Side-chain replacements in a minibinder for Rhizobium wenxiniae MutT

Target sequence: MSILLITTRETRRWTIPKGWPIKGLKPHEVAQREAWEEAGAKGRAKRKPLGHFTYIKWLAGDEAVPACVAVHVMEVKHMKKNFPERGERRLDWVSPAEATRMVAEPDLQALFRKLEFRYSR

Starting binder: QNSNSKVALVAVIYPFGENGEFTLEDLLEMYQDYLEADEDDDWGDDEDFERMERIMYSFLLARQ

Predicted starting complex, target first:
Amino acid sequence: MSILLITTRETRRWTIPKGWPIKGLKPHEVAQREAWEEAGAKGRAKRKPLGHFTYIKWLAGDEAVPACVAVHVMEVKHMKKNFPERGERRLDWVSPAEATRMVAEPDLQALFRKLEFRYSR
Amino acid sequence: QNSNSKVALVAVIYPFGENGEFTLEDLLEMYQDYLEADEDDDWGDDEDFERMERIMYSFLLARQ
Repeated sequence: MSILLITTRETRRWTIPKGWPIKGLKPHEVAQREAWEEAGAKGRAKRKPLGHFTYIKWLAGDEAVPACVAVHVMEVKHMKKNFPERGERRLDWVSPAEATRMVAEPDLQALFRKLEFRYSR
Repeated sequence: QNSNSKVALVAVIYPFGENGEFTLEDLLEMYQDYLEADEDDDWGDDEDFERMERIMYSFLLARQ
């Protein structure tokens, strides 16, 4: 299997598509929209997340706020060339092992390994 | 589920910071959507979801 990775717009680091909740959309529908907007990917996202993790967003003045991240699996059926953020990011299709080496976040690396395990069975 | 599959992992981020962008209504909607999932959505991890749901609820209570 191949995993879609994209770069962040400013620091050009490899990551997965991501976004904020949208009123009126279920979480898996948000995942589908973000994949479309950021990468031109069309397909069906699973309602149940593959997994979750938390992180602490540090603010100025030693303040921090928590965030929870739900990670959905989307089967990509089509890639379109004309999409909202076209040209803002690099895109690549990589193996789970490559994805693990390309991203810096341990929680994301763990989810790539979980995905690979599930696909092998 | 084989070597030809094309998959995107996509993160949905629930911030508990300034002005309470994440709400109890959001949490309830997530829970309802999860319960309505069918067998085609069997990639889920119920233990992980329930744990994260409790954490999210704890954050909502702590901010009040």

The target was the 8-oxo-dGTP pyrophosphatase MutT, a NUDIX family protein from Rhizobium wenxiniae. Every structure and outcome here came from computation, with no affinity ever measured.

The 64-residue binder laid its strand, Lys6 to Pro15, between stretches of target backbone, hydrogen-bonding to Leu4, Pro17 and Gly19 on one side and to alternate residues from Cys68 to Val76 on the other. Its first helix met the target's Lys26 and Arg47, the following loop reached the target's last helix, and its second helix ran past target His52 and Cys68.

Each mutant was made from the working design, the best so far, and compared with it. Replacements were carried forward only when predicted binding improved.

1. The first mutant combined N2F, A8V and F16M. Binder Asn2 had hydrogen-bonded to target Met1, Ala8 had touched target Leu4, and Phe16 had rested on target Pro66 and Cys68. This binder was predicted to bind less avidly than the starting design. Phe2 shifted to target Tyr119 and Ser120, and Val8 added contacts with target Pro17, Met74 and Val76, while Met16 lost target Cys68. Crowding on the strand or the missing ring may have been responsible.

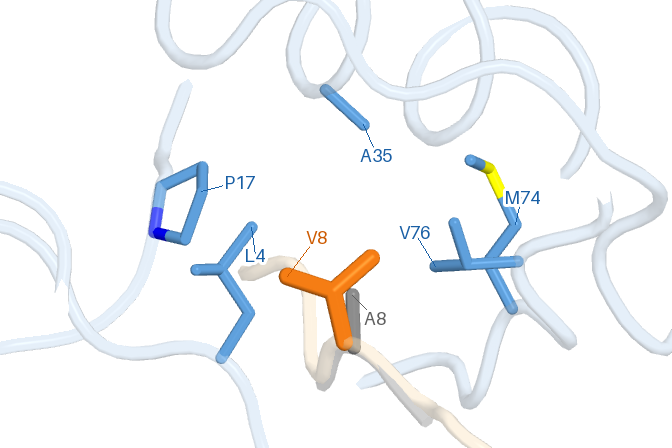
A8V among target Leu4, Pro17, Met74 and Val76, with the old side chain gray, the new one orange and target residues blue. Throughout, dashed lines are the polar contacts of just the one model drawn; some don't hold up in repeat predictions, and the text doesn't count them.

2. V12A, A37D and D48E came together. Binder Val12 had touched target Pro21 and Val30, Ala37 had lain against target Arg47 and Lys48, and Asp48 had hydrogen-bonded to target His52. The computed strength of binding shrank sharply. The binder could not be placed reliably, leaving no contacts to explain why.

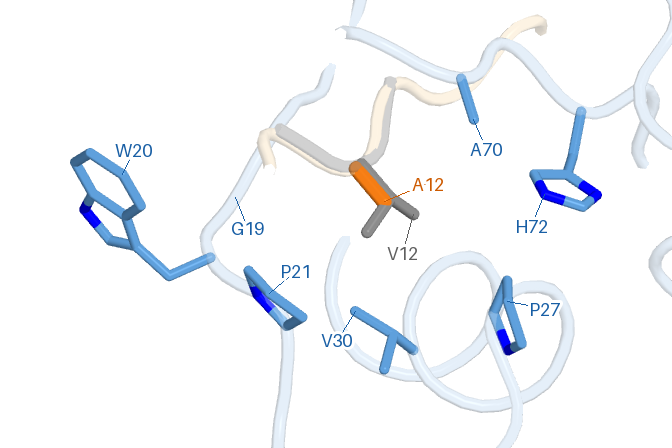
V12A with target Pro21, Pro27, Val30 and Ala70.

3. N4L changed a binder loop residue that had only grazed target Met1. Binding was expected to fall. Leu4 leaned on target Tyr119 and bonded to its backbone, but binder Val7 lost that tyrosine, and binder Trp43 stopped packing against target Leu115 and Arg118. The new attachment may have displaced more useful ones.

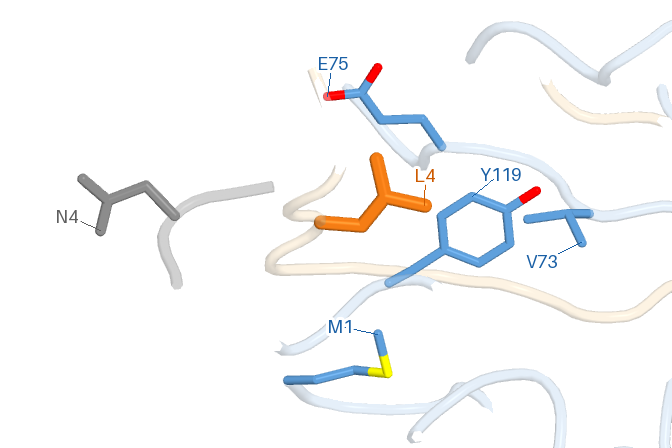
N4L near target Met1 and Tyr119, with the old binder laid onto the new pose.

4. A11Q lengthened a mid-strand side chain that had touched target Ile16 and Lys18. The mutant was predicted to bind more avidly, and it became the working design. Gln11 kept those contacts and its backbone pairing, reached target Val69 and hydrogen-bonded to the backbone of target Ile16. Glutamine probably suited the spot because it filled space while finding a partner for its polar tip.

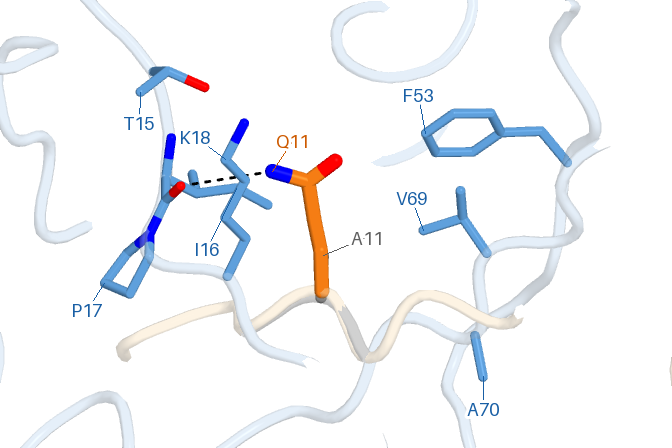
A11Q with target Ile16, Lys18 and Val69.

5. The next mutant carried G17M, D33Y and R51Q. In the binder's first helix, Asp33 had formed salt bridges with target Lys26 and Arg47, while Gly17 and Arg51 had skimmed target Val65 and His52, respectively. Modelled binding strength dropped steeply. Met17 and Gln51 engaged those neighbours more closely, and Tyr33 lay on target Lys26 and Pro27, but its salt bridges were gone, as was binder Glu36's. Extra packing apparently could not make up for lost charge pairing.

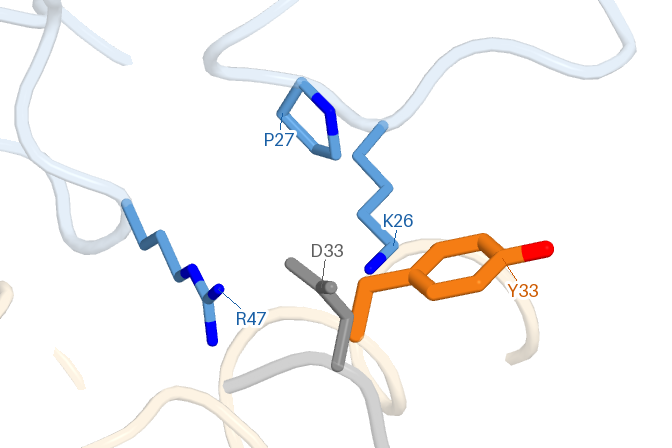
D33Y with target Lys26, Pro27 and Arg47.

6. V7L, A8M and Q11L all lay on the binder's strand, where Val7 had touched target Tyr119, Ala8 had met target Leu4, and Gln11 had bonded to target Ile16. Binding was expected to fall a long way. Each new side chain reached further: Leu7 to target Val73, Met8 to target Ala35, and Leu11 to target Phe53 and Val71. Leucine could not make glutamine's side-chain hydrogen bond, however, and the added bulk may have overfilled the site.

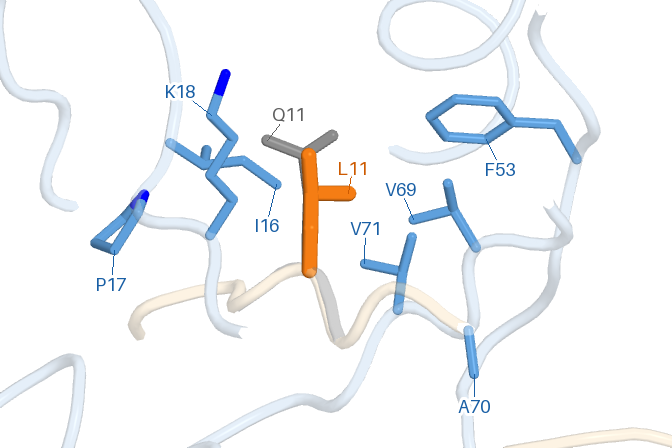
Q11L with target Ile16, Phe53, Val69 and Val71.

7. S5A, E18P and F59Y followed. Binder Ser5 had touched target Met1, Glu18 had brushed target Leu59, and Phe59 had sat against target Pro66 and Cys68. This binder was predicted to bind more avidly and became the working design, with A11Q retained. Ala5 met target Tyr119, Pro18 lightly touched target Val65, and Tyr59 kept the old ring's partners. Proline may have steadied the loop after the strand, but no replacement could be credited alone.

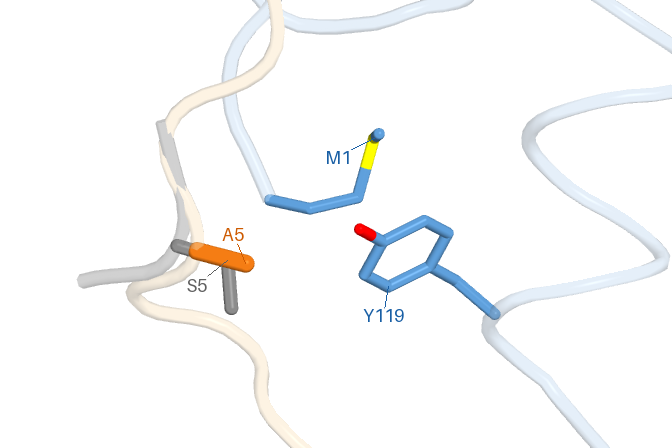
S5A with target Met1 and Tyr119.

8. V7I, V12N and I13A returned to the strand. Binder Val7 had contacted target Met1, Leu115 and Tyr119; Val12, target Pro21 and Val30; and Ile13, target Lys18, Trp20, Tyr55 and Val69. Computed binding strength shrank greatly. Ile7 added target Val73 and Glu75, but Asn12 lost target Pro21, and Ala13 packed only against target Trp20. Thinner hydrophobic packing was a plausible cause.

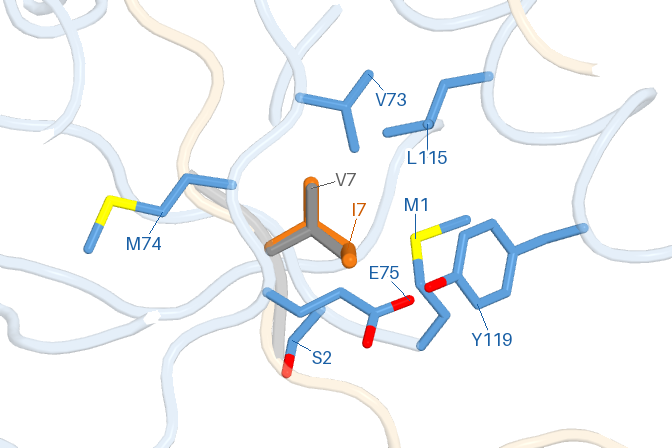
V7I with target Met1, Val73, Glu75, Leu115 and Tyr119.

9. V12N and I13A recurred, now with W43F. The binder's loop residue Trp43 had spanned target Lys46, Leu50, Val73, Leu115, Arg118 and Tyr119. Binding was expected to fall heavily. The strand replacements shed the same contacts as before, while the smaller Phe43 lost target Leu50, Leu115 and the backbone hydrogen bond to Arg118. The ring's share could not be separated from the strand's.

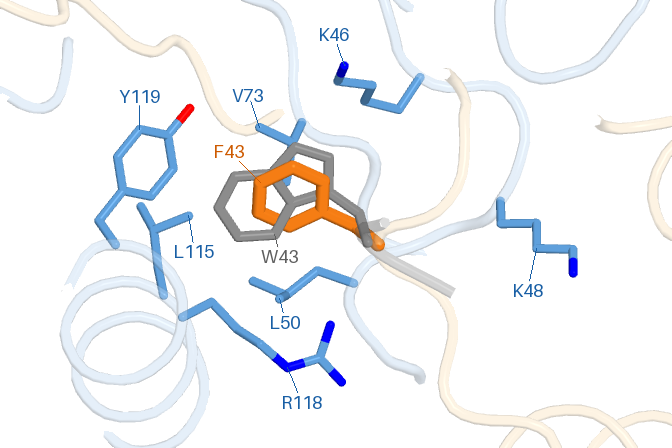
W43F with target Lys46, Leu50, Leu115, Arg118 and Tyr119.

10. This mutant joined A8Y, L9V and R51Y. Binder Ala8 had touched target Leu4, Leu9 had nestled among target Ile16, Val71, Phe112 and Leu115, and Arg51 had hardly reached target His52. It was predicted to bind far less avidly than the working design. No dependable bound structure emerged, so an oversized Tyr8 or an undersized Val9 remained guesses.

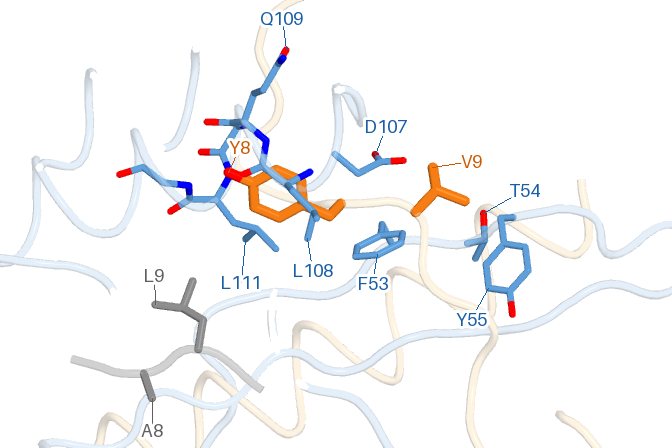
L9V and A8Y with target Phe53, Leu108, Leu111 and Phe112, the mutant laid onto the earlier design's pose.

11. F16L came with D46E and I55V. Binder Phe16 had covered target Pro66 and Cys68; in the second helix, Asp46 had grazed target Lys48, and Ile55 target Thr54 and Cys68. Modelled binding weakened greatly. Leu16 kept its partners and added target Ala67, Glu46 stayed peripheral, and Val55 made no lasting contact. These modest shifts did not explain so large a drop.

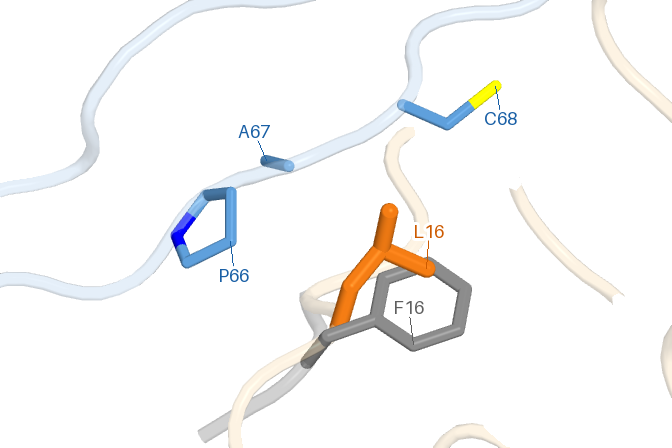
F16L with target Pro66, Ala67 and Cys68.

12. V12N was then made alone, replacing the valine beside target Pro21 and Val30. Binding was expected to fall sharply. Asn12 kept target Val30 and hydrogen-bonded to the backbone of target Pro27, but lost Pro21, while binder Ile13 lost target Val69. This nonpolar niche probably repaid too little of the cost of stripping water from an amide. V12N could therefore have accounted for much of the loss in mutants 8 and 9.

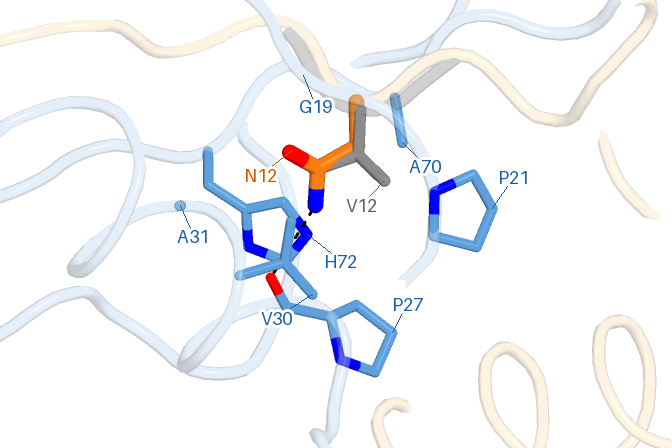
V12N with target Pro21, Pro27, Val30 and Ala70.

13. A8S, A37P and D42S were combined. Binder Ala8 had met target Leu4, Ala37 had touched target Arg47 and Lys48, and Asp42 had skimmed target Arg118. The mutant was predicted to bind much less avidly. Both serines preserved the old contacts, whereas Pro37 traded its packing for a backbone hydrogen bond to target Arg47. A constrained loop or a hydroxyl in greasy surroundings at position 8 might have been to blame.

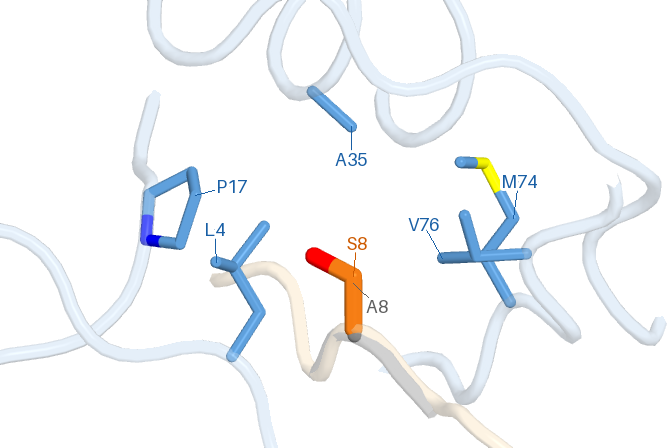
A8S with target Leu4, Pro17, Met74 and Val76.

14. F49M replaced a ring in the binder's second helix that had rested on target His52. The computed strength of binding shrank. Met49 touched target Lys48 instead, and binder Asp48 lost target Gly51. A flat aromatic ring likely matched the histidine better than a flexible chain did.

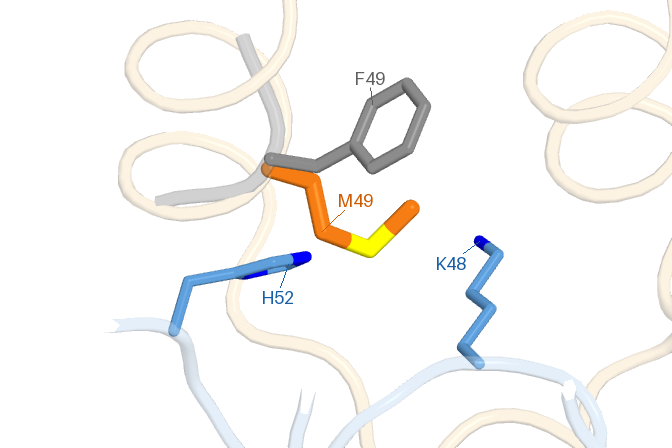
F49M with target Lys48 and His52.

15. Q1M altered the binder's first residue, which had no stable partner in the working design. Binding was expected to hold about level, so Gln1 stayed. The methionine reached target Tyr119, but a contact from a presumably mobile chain end seemed to be worth little.

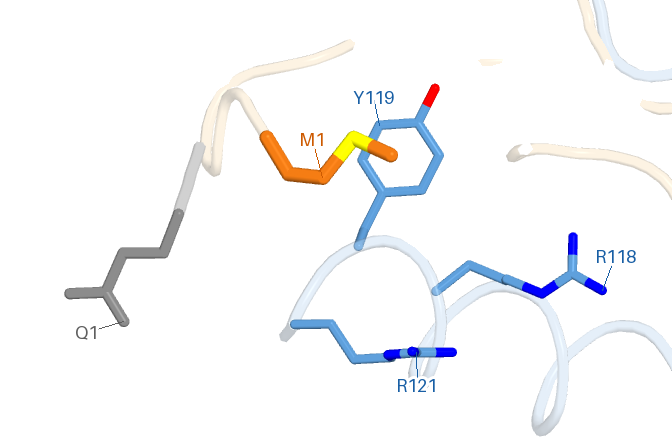
Q1M near target Arg118, Tyr119 and Arg121, with the old binder laid onto the new pose.

16. P15T, F49A and Y59M came next. Binder Pro15 had lain on target Trp20, Phe49 on target His52, and Tyr59 on target Pro66 and Cys68. This binder was predicted to bind far less avidly. Thr15 switched to target Val65, Ala49 lost steady contact, and Met59 retained only target Pro66. Removing these rings probably loosened the fit in several places at once.

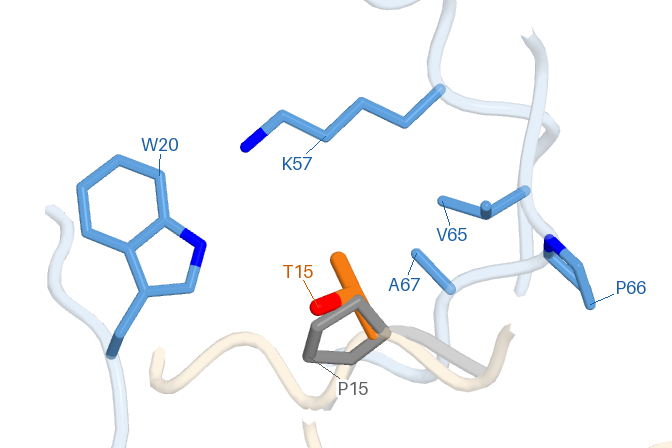
P15T with target Trp20, Val65 and Pro66.

17. E36Q, A37I and D45G fell in the binder's first helix and the loop beyond. Glu36 and Asp45 had formed salt bridges with target Arg47 and Lys114, respectively, and Ala37 had touched target Arg47 and Lys48. Modelled binding strength shrank severely. Ile37 kept its neighbours, but those bridges vanished, along with binder Asp33's to target Arg47. A new one from binder Asp48 to target Lys114 apparently did not compensate.

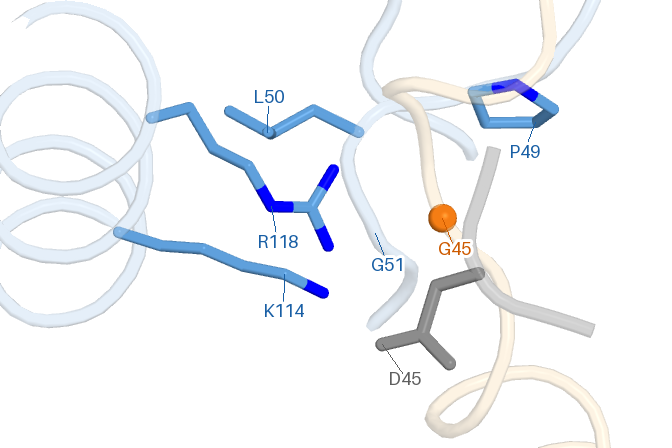
D45G with target Pro49, Lys114 and Arg118.

18. N2W, S3I and D45Y changed binder loops. Asn2 had brushed target Met1 and Tyr119, Ser3 had bonded to target Met1 through its backbone, and Asp45 had paired with target Lys114. Binding was expected to fall steeply. Trp2 settled against the same neighbours and Ile3 kept the backbone bond, but Tyr45 found no steady partner, and binder Val7 lost target Met1 and Leu115. Both the missing charge and a disturbed N-terminal region may have contributed.

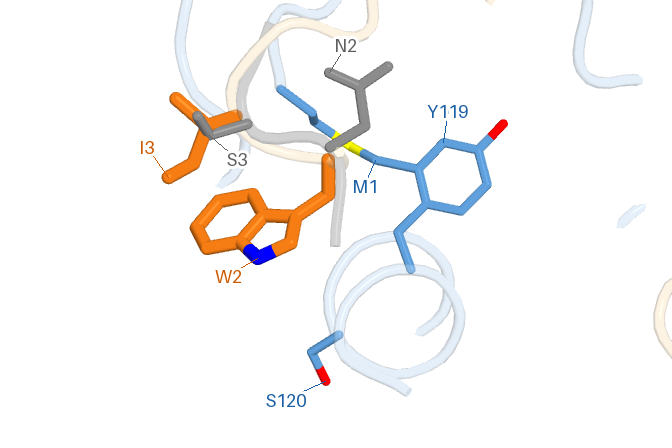
N2W and S3I with target Met1, Tyr119 and Ser120.

The best design overall was mutant 7, carrying S5A, A11Q, E18P and F59Y. It was predicted to bind far better than the start, with a confidently modelled interface.

Final binder: QNSNAKVALVQVIYPFGPNGEFTLEDLLEMYQDYLEADEDDDWGDDEDFERMERIMYSYLLARQ

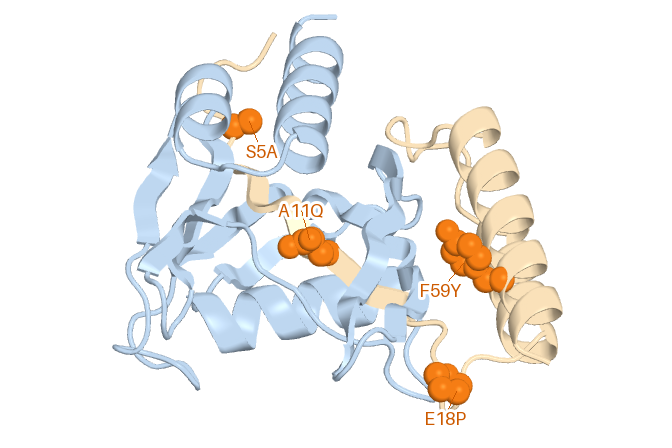
The whole final complex, with the target pale blue, the binder pale orange and side chains that differ from the start as orange spheres.

For this target, the predictions favored a backbone-paired strand with closely fitted side chains. The clearest evidence, from single replacements, supported a glutamine at binder position 11 that could bond to target backbone, a nonpolar valine at 12 and, in the second helix, an aromatic ring at 49 beside target His52.

Combined replacements suggested, less firmly, keeping binder Ala8 small, Val7, Leu9 and Ile13 hydrophobic at their existing sizes, and the rings of Pro15, Phe16, Trp43 and Tyr59. They also favored acidic binder residues at 33, 36 and 45, facing the target's Lys26, Arg47 and Lys114. The changes to avoid, by these predictions, were a polar amide at position 12, the removal of salt bridges, and added hydrophobic bulk near the binder's N-terminus or at the start of its strand, which repeatedly brought new contacts without improving computed binding.